Antibody Fv variants against an archaeal pectin degradation protein

The target, a pectin degradation protein from Archaea: MNVTEWDDPDRIDDLPGGERRVLAATDELMLVHYSLEAGAEGEPHAHDETTQATFVIEGALELRGERSRTLEAGDSYVVPPGTVHGVRALEPCRVIDAFTPPLGAYTSE

The starting Fv: VH: EVQLVESGGGLVQPGRSLRLSCTASGFIFSGSSFSWVRQAPGKGLEWVAEIETENDEYHTEYAESVKGRFTISRDDSKSIVYLQMNSLRTEDTALYYCTRAGPDGEPGGWYLFHTMGVWGKGTTVTVSS VL: DIQMTQSPSSVSASVGDRVTITCRASQSIGTFFNWYQQKPGKAPKLLIYAAKYLQSGVPSRFSGSGSGTDFTLTISSLQPEDFASYFCQQGLSFPLTFGGGTKVEME

This is the structural model for those sequences.
């Protein structure tokens, strides 16, 4: 059982318009918190083998892809492998992403 | 490789029309916003127009100097951005660049919007008698 | 419209010099601010975005700083390939606007 306290994350990355905080993770599952400024964009992409689930803690996040959908606090979505998706923070946002399997680029070294 | 290739420039008389094309490859075209930026000989850079994605209902914006004369459009199925330039004037003489929003890097990178990260080599438009 | 005032308009410098270019926005733009490099006869290239982040492939001798209205591009030790024109640009609101440019040329 892996427990990660907020103040002791696995990894913190500074991003243009935000911060990525890698939280609890195993070889099978990873949680990541994003703090995003209004105007931050995640460029459209797809994960080859990873399923992503996203939960909006606060703010307004626009999910972009075939259709756009604005999500507010309490909303969630799941992106299967190979599905193109992008996001745009319409106001300051906090979101949690879960990845299974974990994204290798975010693992601690 | 991410690429933008402009075409359709040429020499035209004032009052005539041209259509520029920007052919894109190497990235998810339908999820990207595009702009045209021009540079008159020996001058600086001037933003001309922007077109956003289907998710934004293809919203367009124009510089005041071209509003009503130029139309930006896109064909997502062909990965082409267009600039229809009508009622051309001598002051429209410039090298016209196609640009894509966001830095040139791995898909899924983060940025603040209206960053022009990828540029074509440009196509020259000369408007003279 | 947000006006971007760039200075100096030109710099004569030698290889190895520290070069500093400034840009001022007519109103606060936060960090919706970018630097572009244009070599003679070439298209502009994104150099720095969100005021301080280097575009992939940009050497670490380039750095950017600033937020709000005042922004700085620094080249810590000028190299022969850095002789070019540099443009700032605000991305906060339409119309998108560029500074007038700074030409860095060999002394």
């Amino acid at each position: 059982m892996n427990v990660t306290e907020w103040d002791d994350p696995d990894r913190i990355d500074d991003l243009p318009g935000g911060e990525r905080r890698v939280l609890a993770a195993t070889d099978e599952l990873m949680l990541v918190h994003y703090s995003l400024e209004a105007g931050a964009e995640g460029e459209p992409h797809a994960h080859d083998e990873t399923t992503q689930a996203t939960f909006v803690i606060e703010g307004a996040l626009e999910l972009r892809g075939e259709r756009s959908r604005t999500l507010e606090a309490g909303d969630s979505y799941v992106v299967p492998p190979g599905t193109v998706h992008g996001v745009r923070a319409l106001e300051p946002c906090r979101v949690i992403d879960a990845f299974t399997p974990p994204l290798g680029a975010y693992t601690s070294e | 490789e991410v690429q933008l290739v402009e075409s359709g420039g040429g020499l035209v008389q004032p009052g005539r029309s041209l259509r520029l094309s920007c052919t894109a490859s190497g990235f998810i075209f339908s999820g990207s916003s595009f702009s045209w930026v021009r540079q008159a000989p020996g001058k600086g850079l001037e933003w001309v127009a922007e077109i956003e994605t289907e998710n934004d209902e293809y919203h367009t914006e124009y510089a005041e100097s071209v509003k009503g004369r130029f139309t930006i459009s896109r064909d997502d199925s062909k990965s082409i951005v267009y600039l229809q330039m009508n009622s051309l004037r001598t002051e429209d003489t410039a090298l016209y660049y196609c640009t894509r929003a966001g830095p040139d890097g791995e898909p899924g990178g983060w940025y603040l919007f209206h960053t022009m990260g990828v540029w074509g080599k440009g196509t020259t438009v000369t408007v003279s008698s | 419209d947000i006006q971007m005032t760039q200075s100096p308009s030109s710099v004569s410098a030698s290889v190895g010099d520290r070069v500093t270019i400034t840009c001022r926005a007519s109103q606060s733009i936060g960090t919706f601010f970018n630097w572009y490099q244009q070599k003679p006869g070439k298209a502009p290239k994104l150099l720095i975005y969100a005021a301080k982040y280097l575009q992939s492939g940009v050497p670490s001798r380039f750095s950017g700083s600033g937020s709000g209205t005042d922004f700085t591009l620094t080249i810590s030790s000028l190299q022969p390939e850095d002789f070019a024109s540099y443009f700032c640009q605000q991305g906060l609101s339409f119309p998108l606007t560029f500074g007038g440019g700074t030409k860095v040329e060999m002394e």

The site is made mostly of strands and their adjoining loops. Heavy-chain CDR-H3 makes backbone hydrogen bonds with target Gly39, Glu41 and Glu43, while CDR-H1 lies against target Pro44 and Val84. CDR-H2 faces a charged cluster of target Glu62, Arg64 and Arg88, and the light chain covers target Asp14 to Pro16. Numbering runs sequentially along each chain and follows no antibody scheme. The structures, and every verdict on whether binding rises, falls or holds, are computed rather than measured. Each step starts from the parent sequence, meaning the best design so far.

1. Heavy-chain glycine 109 goes to asparagine, and predicted affinity is far lower. This CDR-H3 glycine makes a backbone hydrogen bond with target Glu43. The variant cannot be placed reliably on the target, so there are no new contacts to read. Possibly the loop needs a conformation that glycine adopts most easily.

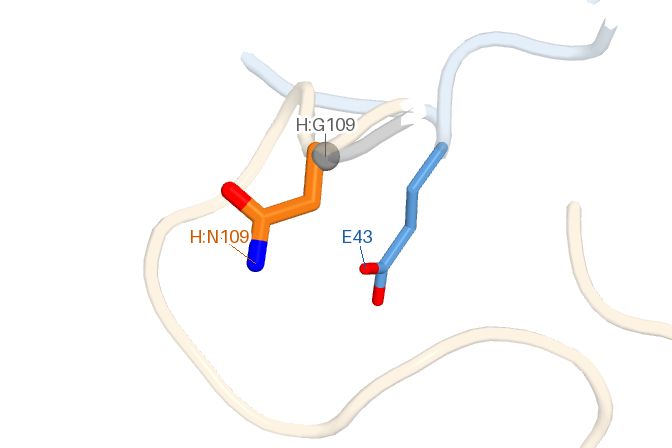
Heavy-chain glycine 109 to asparagine beside target Glu43, with the old residue gray, the new one orange and the target blue. Throughout, dashed lines are the polar contacts of just the one model drawn; a bond that most other predictions lack is treated as absent in the text.

2. Changing heavy-chain glycine 31 to leucine increases predicted affinity. In CDR-H1, the glycine only grazes target Pro44, whereas leucine rests against both Pro44 and Gly65. The gain probably comes from covering loop surface that glycine cannot reach. This variant becomes the parent sequence.

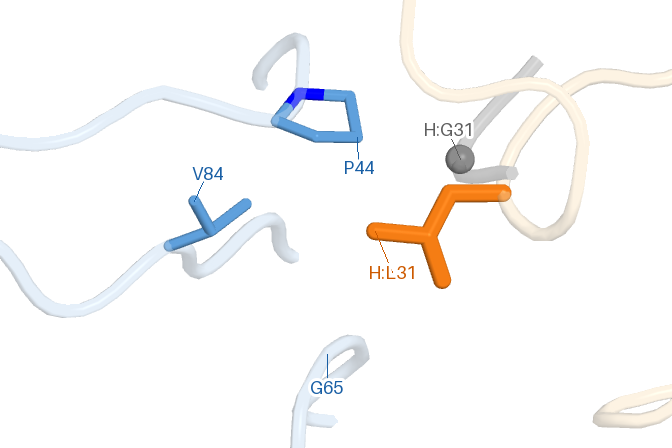
Heavy-chain glycine 31 to leucine, with target Pro44, Gly65 and Val84.

3. With heavy-chain glycine 109 changed to tyrosine, the Fv is predicted to bind worse. The backbone bond to target Glu43 survives, and the ring even adds packing against that residue. The contacts therefore do not explain the loss, although a backbone preference for glycine would fit both this result and the asparagine one.

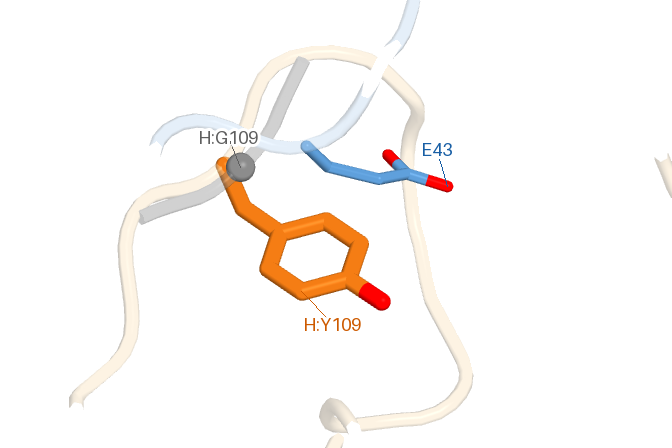
Heavy-chain glycine 109 to tyrosine, next to target Glu43.

4. This step pairs heavy-chain glycine 109 to tyrosine with heavy-chain phenylalanine 113 to glutamine, and predicted affinity is about unchanged. Glutamine keeps phenylalanine's backbone bond to target Gly39 and its packing against Gly39 and Glu41, and adds a hydrogen bond to Glu41. Elsewhere, target Arg64 loses its bonds to heavy-chain Thr53 and Asp56 but gains one to the heavy-chain Leu31 backbone. Since the tyrosine alone is predicted to be damaging, glutamine seems to compensate, perhaps as a polar partner for the glutamate. Neither replacement is kept.

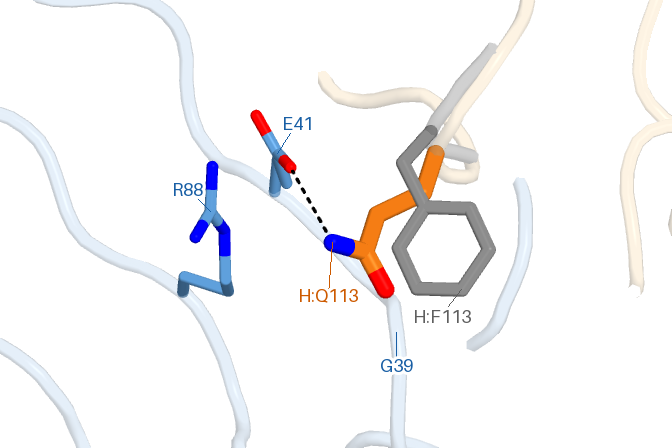
Heavy-chain phenylalanine 113 to glutamine, with target Gly39, Glu41 and Arg88.

5. Heavy-chain glycine 109 to lysine, together with light-chain tyrosine 53 to glutamine, decreases predicted affinity. Lysine retains the backbone bond to target Glu43. In CDR-L2, the tyrosine hydrogen-bonds to target Asp14 and the Leu15 backbone while lying over Leu15 and Pro16; glutamine keeps only the Pro16 contact. Heavy-chain Pro107 newly meets target His45. Losing the glycine, the aromatic ring or both could account for the decline.

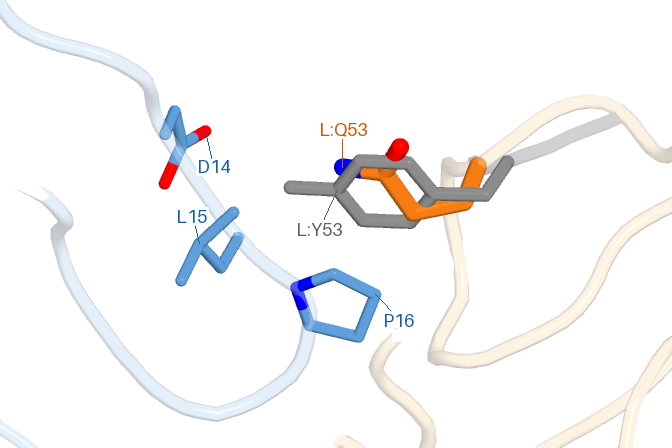
Light-chain tyrosine 53 to glutamine, with target Asp14, Leu15 and Pro16.

6. When heavy-chain tryptophan 110 goes to lysine and heavy-chain leucine 112 to threonine, the Fv is predicted to bind far worse. In the parent sequence, the tryptophan nestles among target Leu15, Tyr34, Leu36, Val87 and the stretch from Ala40 to Gly42, and the leucine touches target Gly17 and Ala40. No trustworthy complex emerges for the variant. A charge in the tryptophan's largely nonpolar surroundings is probably costly, but the two effects cannot be separated.

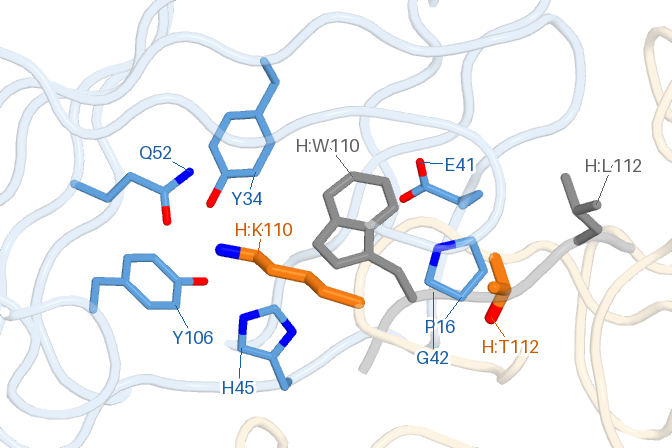
Heavy-chain tryptophan 110 to lysine and leucine 112 to threonine, amid target residues including Pro16, Tyr34, Glu41 and Gly42.

7. Heavy-chain leucine 31 to threonine and heavy-chain leucine 112 to isoleucine together give a much lower predicted affinity. The binding geometry is too uncertain to interpret. Both replacements branch close to the backbone, which might disturb the fit against target Pro44 and Gly65 for the first, and Gly17 and Ala40 for the second. Either could be responsible.

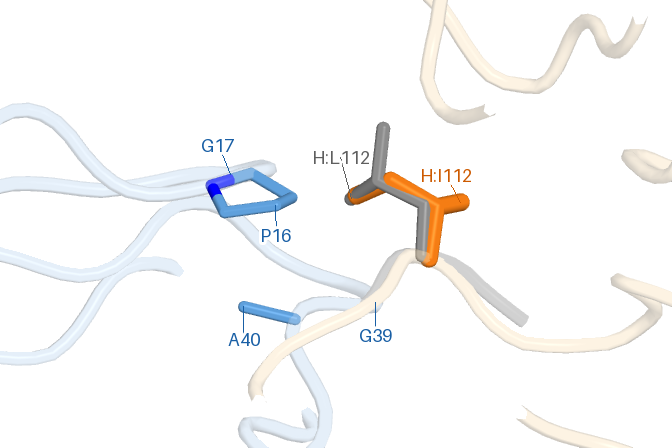
Heavy-chain leucine 112 to isoleucine, with target Pro16, Gly17, Gly39 and Ala40.

8. Heavy-chain leucine 112 to tyrosine is predicted to be severely damaging. Tyrosine still touches target Gly17 and gains a hydrogen bond to Glu37, but gives up the packing against Ala40. Heavy-chain Asn55 also gains a bond to target Glu62. The new polar contacts apparently cannot make up for the close fit of leucine.

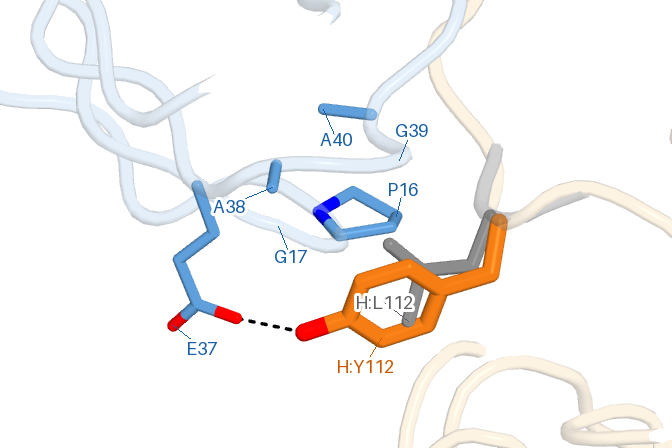
Heavy-chain leucine 112 to tyrosine, with target Pro16, Gly17 and Glu37 through Ala40.

9. Heavy-chain serine 33 goes to arginine and heavy-chain phenylalanine 113 to lysine, and predicted affinity is far higher. The serine has no stable target contact, whereas arginine forms a salt bridge with target Glu41, despite lying near the positive Arg88. Lysine keeps the backbone bond and packing at target Gly39 but loses the packing against Glu41. Heavy-chain Glu52 gains a salt bridge to target Arg88. Positive charge near this acidic strand plausibly helps, though neither replacement can be credited alone. Both enter the parent sequence.

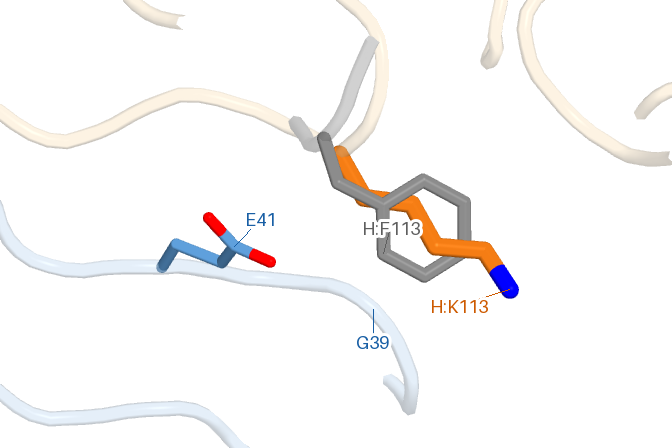
Heavy-chain phenylalanine 113 to lysine, with target Gly39 and Glu41.

10. Heavy-chain glutamate 106 to lysine is predicted to be tolerated, with little change either way. Both side chains merely brush target Glu43, which may be why reversing the charge matters so little. Elsewhere, heavy-chain Ile28 and Asn55 pick up contacts with target Pro44 and Gly65 respectively, while heavy-chain Asp104 approaches the like-charged target Glu43. The parent sequence keeps its glutamate.

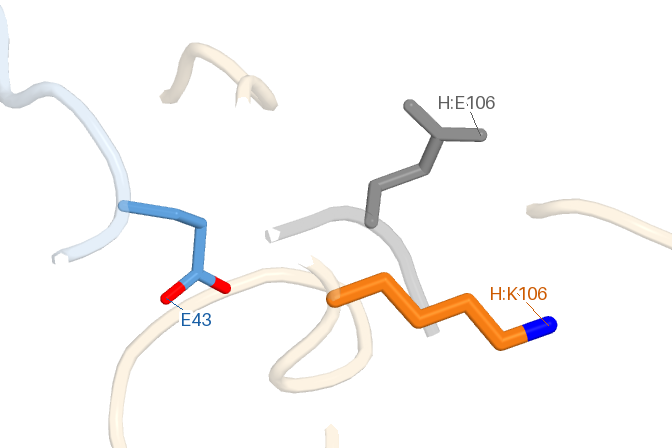
Heavy-chain glutamate 106 to lysine, near target Glu43.

11. On changing heavy-chain leucine 112 to aspartate, predicted affinity decreases sharply. In the current parent sequence, leucine lies against target Pro16, Gly17, Glu37 and Ala40, while the variant has no dependable bound arrangement. A short carboxylate is likely to be a poor match for a mostly nonpolar patch edged by a glutamate.

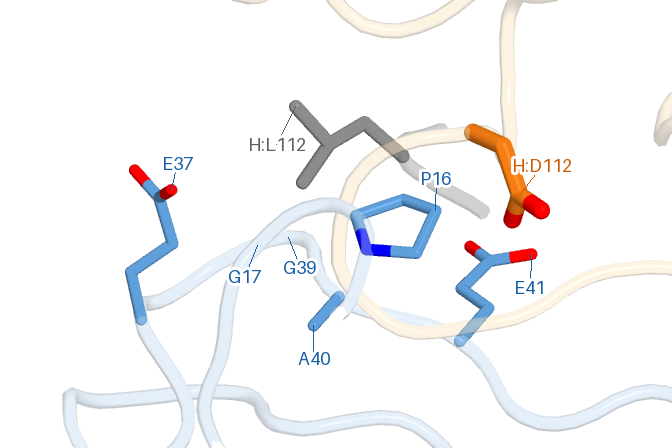
Heavy-chain leucine 112 to aspartate, overlaid on the parent sequence's pose, with target residues including Pro16, Gly17, Glu37 and Ala40.

12. Heavy-chain arginine 100 to lysine leaves predicted affinity essentially level. Lysine preserves the salt bridge to target Glu43, suggesting that either positive side chain will serve. The extra heavy-chain Ile28 and Asn55 contacts of step 10 appear here too, again without clear benefit. Arginine stays.

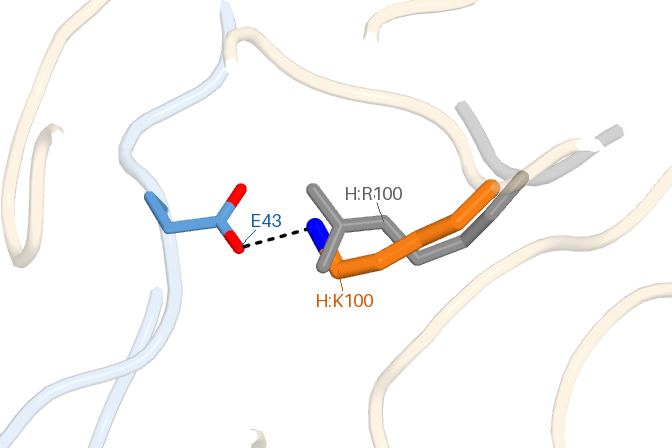
Heavy-chain arginine 100 to lysine, with target Glu43.

13. With heavy-chain aspartate 56 changed to histidine, the Fv is predicted to bind better. This CDR-H2 aspartate forms salt bridges with target Arg64 and Arg88 but sits close to the negative Glu62. Histidine instead hydrogen-bonds to both Glu62 and Arg88. Target Arg64 exchanges its bond to heavy-chain Thr53 for contacts with heavy-chain Leu31 and Tyr111, and light-chain Tyr53 loses its packing against target Asp14. Relief of the repulsion, along with the new bonds, seems to outweigh the lost salt bridges. The histidine is carried forward.

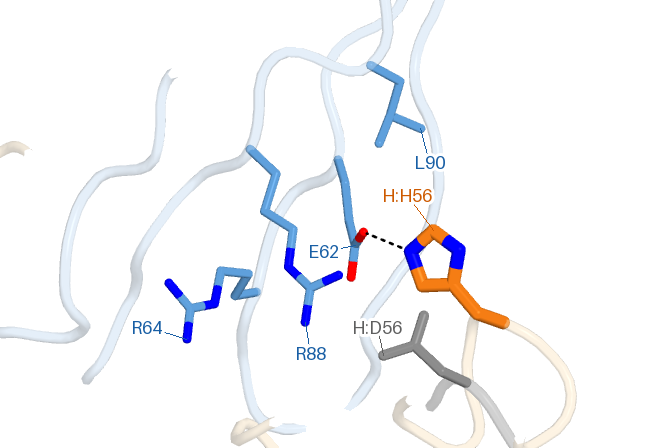
Heavy-chain aspartate 56 to histidine, with target Glu62, Arg64, Arg88 and Leu90.

14. Heavy-chain isoleucine 28 to leucine makes no appreciable difference to predicted affinity. Both isomers lean on target Val84, so this contact appears indifferent to where the side chain branches. Isoleucine is retained.

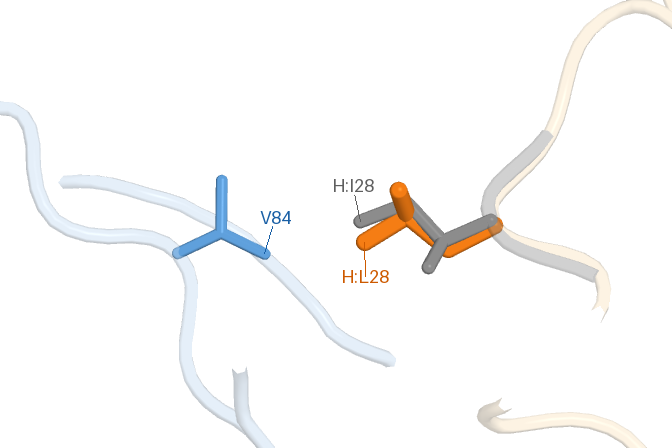
Heavy-chain isoleucine 28 to leucine, beside target Val84.

The best design overall comes from step 13. It carries heavy-chain Leu31, Arg33, His56 and Lys113 with an unchanged light chain, and it is predicted to bind far better than the starting Fv, through a confidently modelled interface.

Its sequence: VH: EVQLVESGGGLVQPGRSLRLSCTASGFIFSLSRFSWVRQAPGKGLEWVAEIETENHEYHTEYAESVKGRFTISRDDSKSIVYLQMNSLRTEDTALYYCTRAGPDGEPGGWYLKHTMGVWGKGTTVTVSS VL: DIQMTQSPSSVSASVGDRVTITCRASQSIGTFFNWYQQKPGKAPKLLIYAAKYLQSGVPSRFSGSGSGTDFTLTISSLQPEDFASYFCQQGLSFPLTFGGGTKVEME

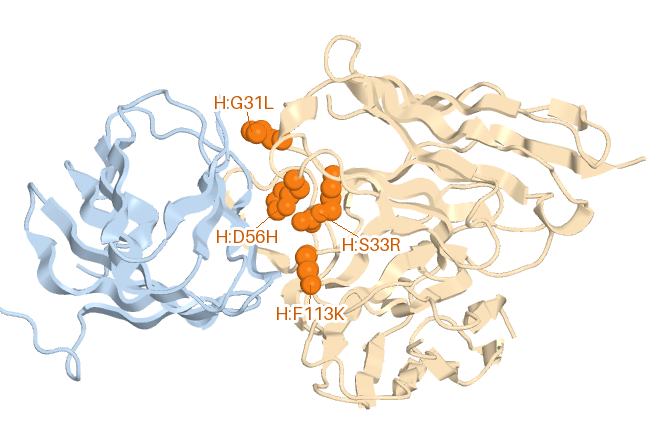
The whole final complex, with the target pale blue, the Fv pale orange and the side chains that differ from the start as orange spheres.

Against this target, the predictions favor a CDR-H3 whose backbone pairs with target Gly39, Glu41 and Glu43. Within that loop they favor glycine at heavy-chain position 109 and leucine at 112, with heavy-chain Trp110 covering the nonpolar surface around target Tyr34 and Leu36. Heavy-chain Leu31 adds useful packing at target Pro44, and light-chain Tyr53 lies over target Pro16, although the evidence for that tyrosine and for the tryptophan comes from paired replacements.

The target's acidic strand is predicted to prefer positive partners: arginine or lysine at heavy-chain position 100, and heavy-chain Arg33 together with Lys113. The mixed charges of target Glu62 and Arg88 are better met by histidine than by aspartate at heavy-chain position 56. The changes to avoid, on these predictions, are adding a side chain at heavy-chain 109, putting an acid or a bulky aromatic at heavy-chain 112, and probably introducing a charge in place of heavy-chain Trp110.